Side-chain swaps in a minibinder against a bacterial DUF6398 domain-containing protein

The site on this bacterial DUF6398 domain-containing protein poses a mixed chemical problem. Aromatic rings and methionines, which favor burial, lie among aspartates and basic residues, which need water or polar partners. A 90-residue helical minibinder has to accommodate both. No experimental measurements are involved; all structures and binding effects are computational predictions.

Target sequence: MNKTISVPKKMEEKYNEIATIIEEFCSVHLNKEYEQLCLQLCAALCRKRPSPLEKGRANTWACGIVHAIGTANFLFDSSQHPTITPKELYEGFGVSGGTGSSKSKQIRDLMKIDYFNTDWALPSKLADNPMVWMISVNGFAIDARNAPKEIQEHAYKMGIIPYIPE

Starting binder sequence: MDLEEEKKKIEEVEDPYERLYLAAKFLEKVIMEAVKVGVDSREAFDYAFEVFEKKYRELLASGGDEDYAEYAKRIAEKLSKKFNELFGSN

Backbone model:
Amino acid sequence: MNKTISVPKKMEEKYNEIATIIEEFCSVHLNKEYEQLCLQLCAALCRKRPSPLEKGRANTWACGIVHAIGTANFLFDSSQHPTITPKELYEGFGVSGGTGSSKSKQIRDLMKIDYFNTDWALPSKLADNPMVWMISVNGFAIDARNAPKEIQEHAYKMGIIPYIPE
Amino acid sequence: MDLEEEKKKIEEVEDPYERLYLAAKFLEKVIMEAVKVGVDSREAFDYAFEVFEKKYRELLASGGDEDYAEYAKRIAEKLSKKFNELFGSN
């Protein structure tokens, strides 16, 4: 849904500017998984009509994008790998905490980004999010990861789980 | 599950942001246990939700980041909705 890097022609210059900043930050502080998901989010924002990215500084938007993905994927929890603090993130993009937090909230509200939105979950974190897998089937609450394959296939077909677990 | 022991583990953490996070995870643990056992655990969920609300209020009272607190509260509200979807609201 929002996983493509396709960007409208009028937004290509702005996308490339923001993407460069995201790539640089992720290569130093995070990883390729974060980079890819953040770039996908940037592209999705570019496709909005109107795009919020048409105005404002690229480093501010880059910070907001990485912060939004990080928030949804526990980046700021010191037990996670990778992890950084919000302060380290804001400093890395050269923005104030207020500015960074505000952009992140704007993006999260616009794109409905939170813990439950599997579109913006890192692939490595999705399998471990129990609320993705707790489902109701015929009035019975079950963990889809432990369900018979036929139940998993039905749940996937119905869009209830994001993929059929191995 | 020993609800008082889980609450105590959260209370022992000094960082109010981590306490709020752990309170949200407590809600998840109750849902997971209820699904595993196959029993509607409304009382346990309500207990955990009260713990969450207290940590939410404590973070705000200490001058904590309102955006973070509101995000965590939204997660807790969605967990409540999830619990009701799984076990039905009676």
């Amino acid at each position: 849904m929002n996983k493509t890097i396709s960007v409208p022609k009028k937004m290509e210059e702005k996308y490339n500017e923001i993407a460069t900043i995201i790539e640089e930050f992720c290569s130093v502080h995070l990883n390729k998984e974060y980079e890819q998901l953040c770039l996908q989010l940037c592209a999705a924002l570019c496709r909005k009509r109107p795009s919020p990215l048409e105005k404002g500084r690229a480093n501010t938007w880059a910070c907001g994008i990485v912060h939004a993905i990080g928030t949804a994927n526990f980046l700021f929890d010191s037990s996670q790998h990778p992890t950084i603090t919000p302060k380290e993130l804001y400093e890395g993009f050269g923005v104030s905490g207020g500015t960074g937090s505000s952009k992140s909230k704007q993006i999260r509200d616009l794109m409905k980004i939170d813990y439950f939105n599997t579109d913006w979950a890192l692939p490595s974190k999705l399998a471990d999010n129990p609320m993705v897998w707790m489902i109701s089937v015929n009035g019975f609450a079950i963990d889809a990861r432990n369900a018979p394959k036929e139940i998993q296939e039905h749940a996937y077909k119905m869009g209830i789980i994001p993929y059929i677990p191995e | 599950m020993d609800l008082e022991e889980e609450k105590k583990k959260i209370e022992e953490v000094e960082d109010p942001y981590e306490r709020l996070y752990l309170a949200a995870k407590f809600l998840e643990k109750v849902i997971m246990e209820a699904v595993k056992v196959g029993v509607d655990s409304r009382e346990a969920f309500d207990y955990a939700f009260e713990v969450f609300e207290k940590k939410y209020r404590e973070l705000l009272a200490s001058g904590g980041d309102e955006d973070y607190a509101e995000y965590a509260k939204r997660i807790a509200e969605k967990l409540s909705k999830k619990f009701n979807e799984l076990f039905g609201s009676n």

The binder meets the target mainly through helices 2 and 4. Each candidate carries one swap and is compared with the parent sequence, meaning the best design up to that point.

K25→I replaces a binder lysine in helix 2 that only grazes target Y115. Against the target, the swap is predicted to make a worse binder. The complex no longer has a reliable arrangement, so new contacts cannot be assigned. A short, branched side chain may suit this spot less than a flexible polar one.

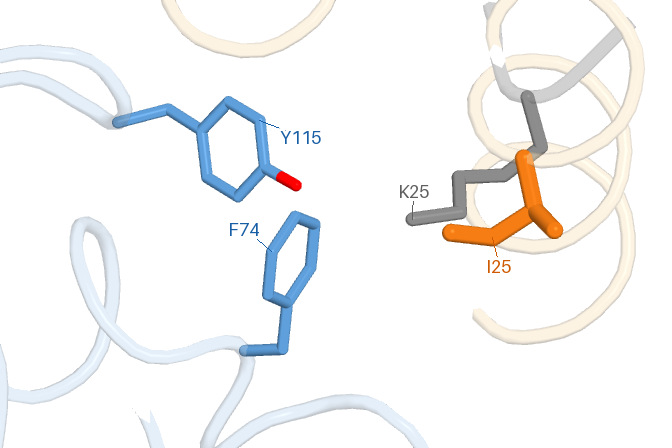
K25→I near target F74 and Y115, with the old side chain gray, the new one orange and target residues blue. Throughout, dashed lines are the polar contacts of just the one model drawn; the text follows the consensus of the predictions, so the two can differ.

M32→F changes a helix 2 methionine that rests against target P130. The candidate is a computed regression from the parent sequence. Its placement on the target is uncertain, possibly because a rigid ring cannot follow the surface as methionine does.

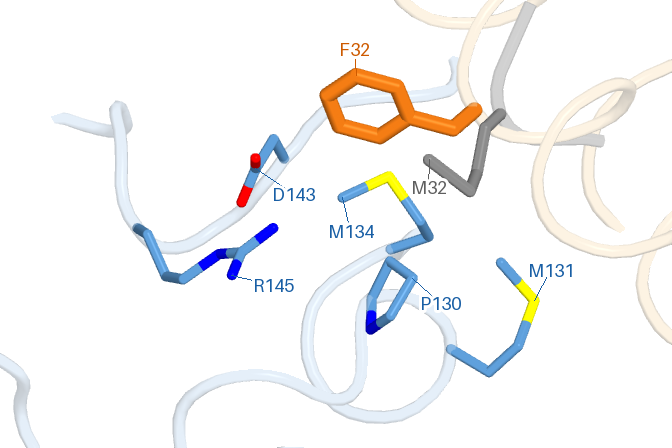
M32→F with target P130, M131, M134, D143 and R145.

D67→E lengthens a helix 4 acid that forms a salt bridge with target R108. The modelled interface is plausibly less stable afterward. No dependable binding geometry emerges. Since the charge is unchanged, the extra methylene may misplace the carboxylate.

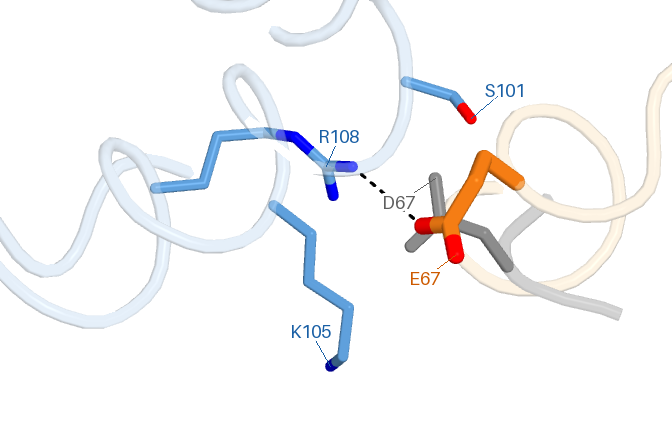
D67→E with target S101, K105 and R108.

K7→L alters a helix 1 lysine with no lasting target contact. Taken on its own, the swap appears to disfavor binding in the prediction. The docking becomes uncertain, which the contacts do not explain.

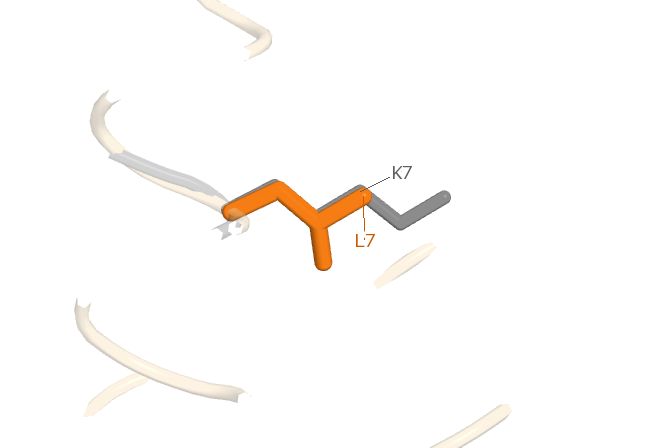
K7→L laid onto the parent's pose, with no target residue near enough to draw.

F87→Y adds a hydroxyl to a helix 4 ring that lies against target A141. Predicted binding is worse than that of the parent sequence. The binder finds no well-defined position. One possible reason is that a hydroxyl is costly to bury beside an alanine methyl group.

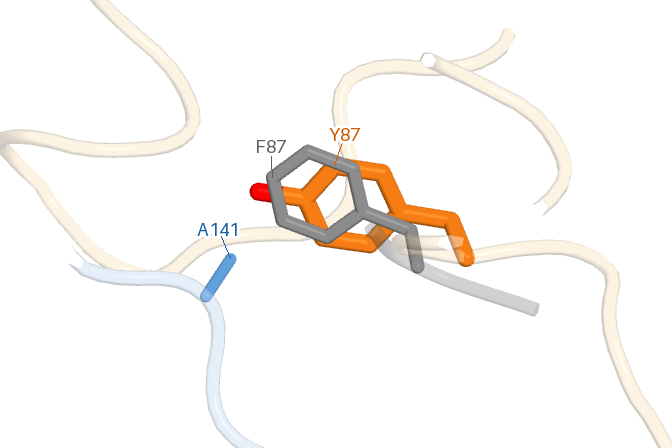
F87→Y laid onto the parent's pose, with target A141.

E28→Y replaces a helix 2 glutamate that hydrogen-bonds to target Y115 and touches both Y115 and M131. The swap is expected to make a worse binder. The model cannot settle on a complex; the ring may crowd the site while forfeiting the carboxylate's hydrogen bond. The starting sequence remains the parent.

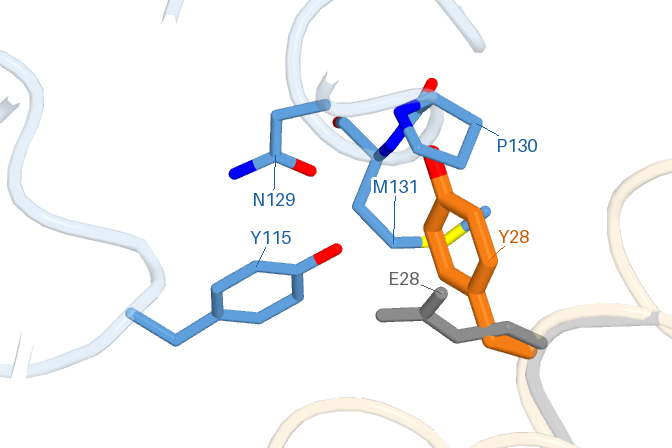
E28→Y laid onto the parent's pose, with target Y115, N129, P130 and M131.

K78→Q neutralizes a helix 4 lysine that forms a salt bridge with target D114 and leans on F116. The candidate is a predicted improvement and becomes the parent sequence. Q78 hydrogen-bonds to D114 and lies against both D114 and F116. Elsewhere, binder I75 and L79 lose touch with F116, while binder D15 gains hydrogen bonds to the side chain and backbone of target S78, despite coming near the like charge of D77. A neutral amide may be cheaper to bury beside a ring than lysine, and the distant changes suggest that the binder also shifts slightly.

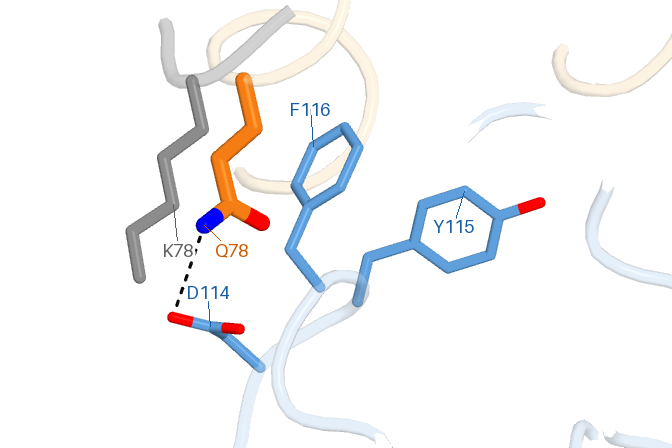
K78→Q with target D114, Y115 and F116.

A24→I enlarges a helix 2 alanine that has no consistent contact with the target. The computed interface is plausibly far more stable, and this swap is carried forward with Q78. I24 now reaches target F74. The larger hydrocarbon probably fills space beside the ring and shields it from water.

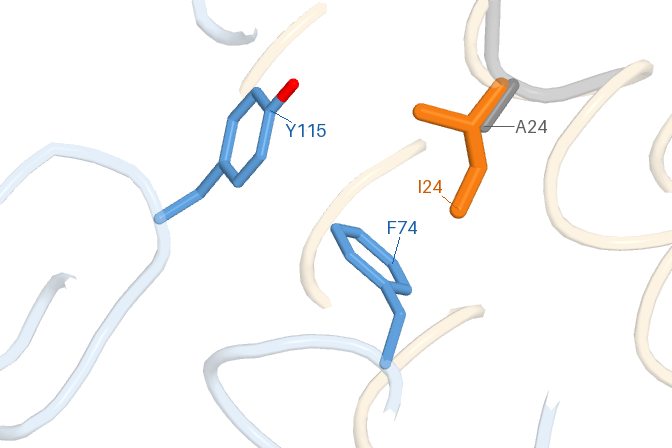
A24→I with target F74 and Y115.

E12→A trims a helix 1 glutamate that does not regularly meet the target. On its own, the swap appears binding-neutral in the model and is not kept. A12 also stays clear of the target, consistent with a position that contributes little to the interface.

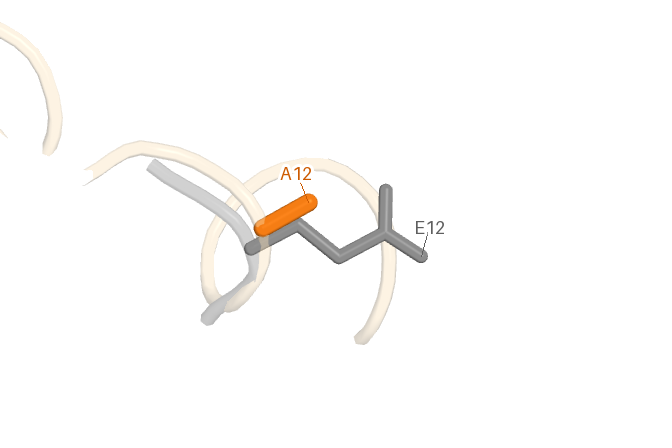
E12→A, with no target residue within drawing range.

E18→R reverses the charge of a helix 2 residue that touches target D77 and S79, close to the negative charge of D77. Predicted binding is on par with that of the parent sequence, which is retained. R18 touches the same residues and removes the like-charge pairing, but forms no salt bridge, and binder Y17 loses contact with D77. These effects may cancel, or water may already screen the repulsion.

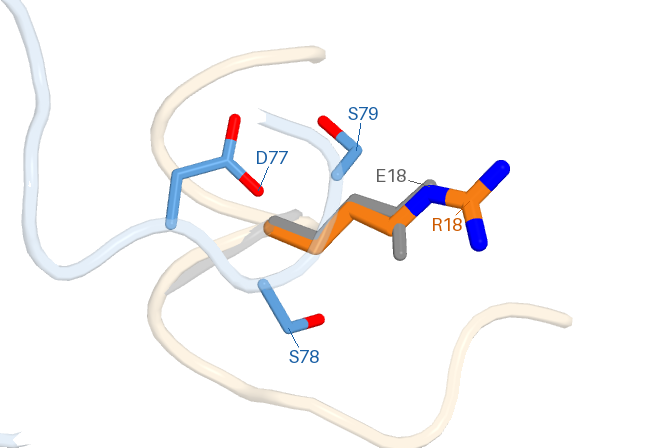
E18→R with target D77, S78 and S79.

M32→V shortens the methionine, which in the current parent spans target P130, M131 and M134. The swap is predicted to make a far worse binder. V32 reaches only P130. Binder Y21 gains a contact with target Q80, but binder D15 loses its hydrogen bond to the S78 backbone, and binder Y17 and D65 part from target D77 and F76, respectively. Together with the phenylalanine result, this suggests that position 32 needs both reach and flexibility.

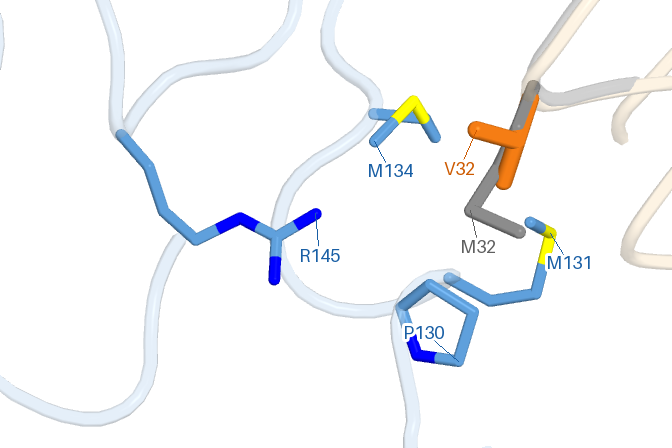
M32→V with target P130, M131, M134 and R145.

F52→V reduces a helix 3 side chain that has no stable target contact. The computed result is essentially no change, and the parent sequence stands. V52 likewise makes no contact. Binder I24 no longer touches target F74, a caution against crediting that contact alone for the benefit of A24→I.

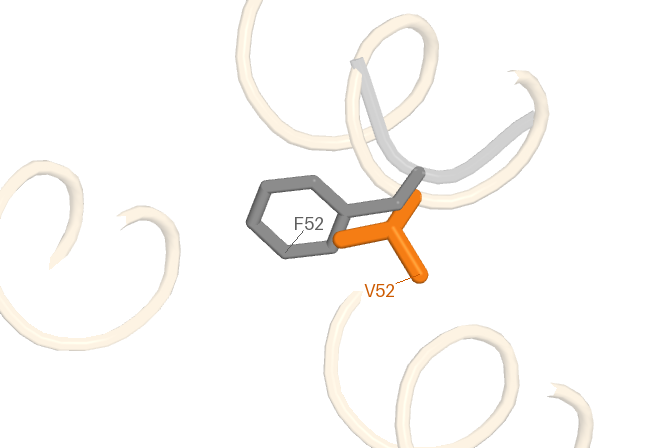
F52→V, with no target residue close enough to show.

L59→I moves the branch point of a helix 3 leucine that also lacks a regular target contact. The predicted interface is plausibly less stable. I59 remains apart from the target, so the contacts offer no explanation. Branching nearer the backbone might disturb the binder's own helix.

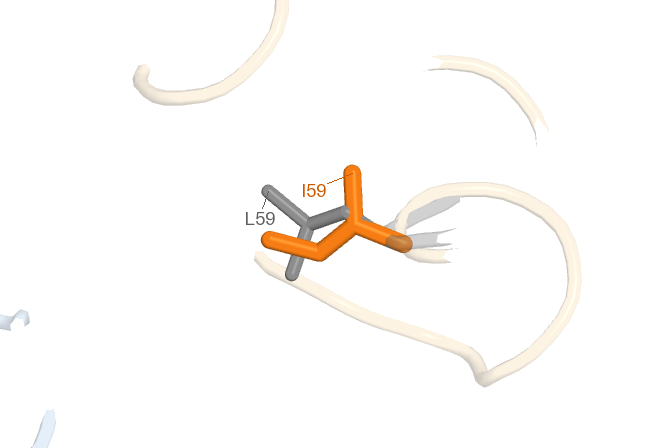
L59→I, with no target residue near enough to draw.

D15→L replaces a binder loop aspartate that sits near target D77 and hydrogen-bonds to the side chain and backbone of S78. Taken alone, the swap appears to strongly disfavor binding in the prediction. L15 holds no contact with the target. Binder Y17 also loses target D77, binder K25 its hydrogen bond to the backbone of target D128, and binder M32 its contact with target M131. The hydrogen bonds to S78 probably anchor this edge and outweigh the repulsion from D77.

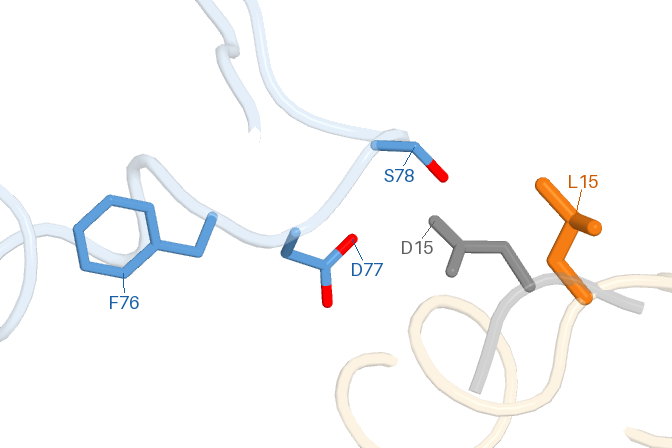
D15→L with target F76, D77 and S78.

K7→L is now made in the parent carrying I24 and Q78, where the lysine still has no lasting target contact. Modelled binding is on par with that of the parent sequence, and the swap is not adopted. L7 does not engage the target either. The earlier penalty may therefore reflect a fragile starting complex more than a need for lysine, which also tempers the explanations offered for the other early losses.

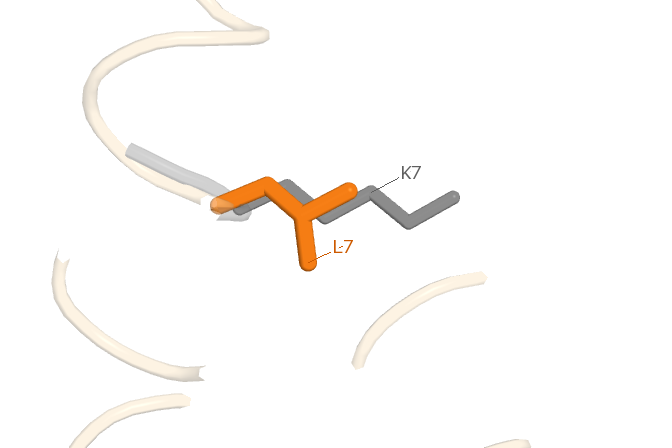
K7→L, with no target residue within drawing range.

The best design overall combines K78→Q and A24→I. It is predicted to bind far better than the starting design, with a confidently modelled interface.

Final binder sequence: MDLEEEKKKIEEVEDPYERLYLAIKFLEKVIMEAVKVGVDSREAFDYAFEVFEKKYRELLASGGDEDYAEYAKRIAEQLSKKFNELFGSN

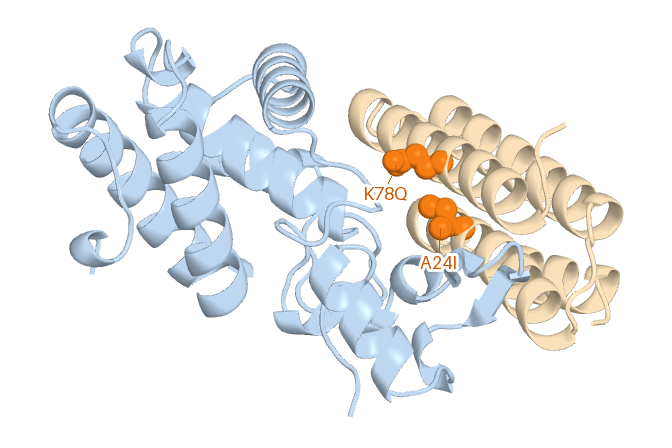
The whole final complex, with the target pale blue, the binder pale orange and the side chains that differ from the start as orange spheres.

For this target, the predictions favor nonpolar cover for its rings and methionines, edged by well-placed hydrogen bonds. In binder helix 2, that means an aliphatic side chain such as isoleucine at 24 beside target F74, and a long, flexible methionine at 32 across target P130, M131 and M134. Binder K25 and E28 supply polar partners for target Y115. In helix 4, the predictions prefer a neutral amide at 78 beside target D114 and F116, a short acid at 67 facing target R108, and phenylalanine at 87 against target A141. In the loop, they favor aspartate at 15 for hydrogen bonding to target S78. Binder Y21, V35, Y68, Y71, I75, L79 and L86 extend the modelled contact surface, although they remain untested.

The swaps most clearly to avoid are shortening M32 to valine and making D15 nonpolar. Less certainly, the predictions argue against rings at 28 or 32, isoleucine at 25 or 59, glutamate at 67 and tyrosine at 87. Removing a like-charge pairing brings no predicted gain at either 15 or 18, and neither do the swaps tried away from the interface.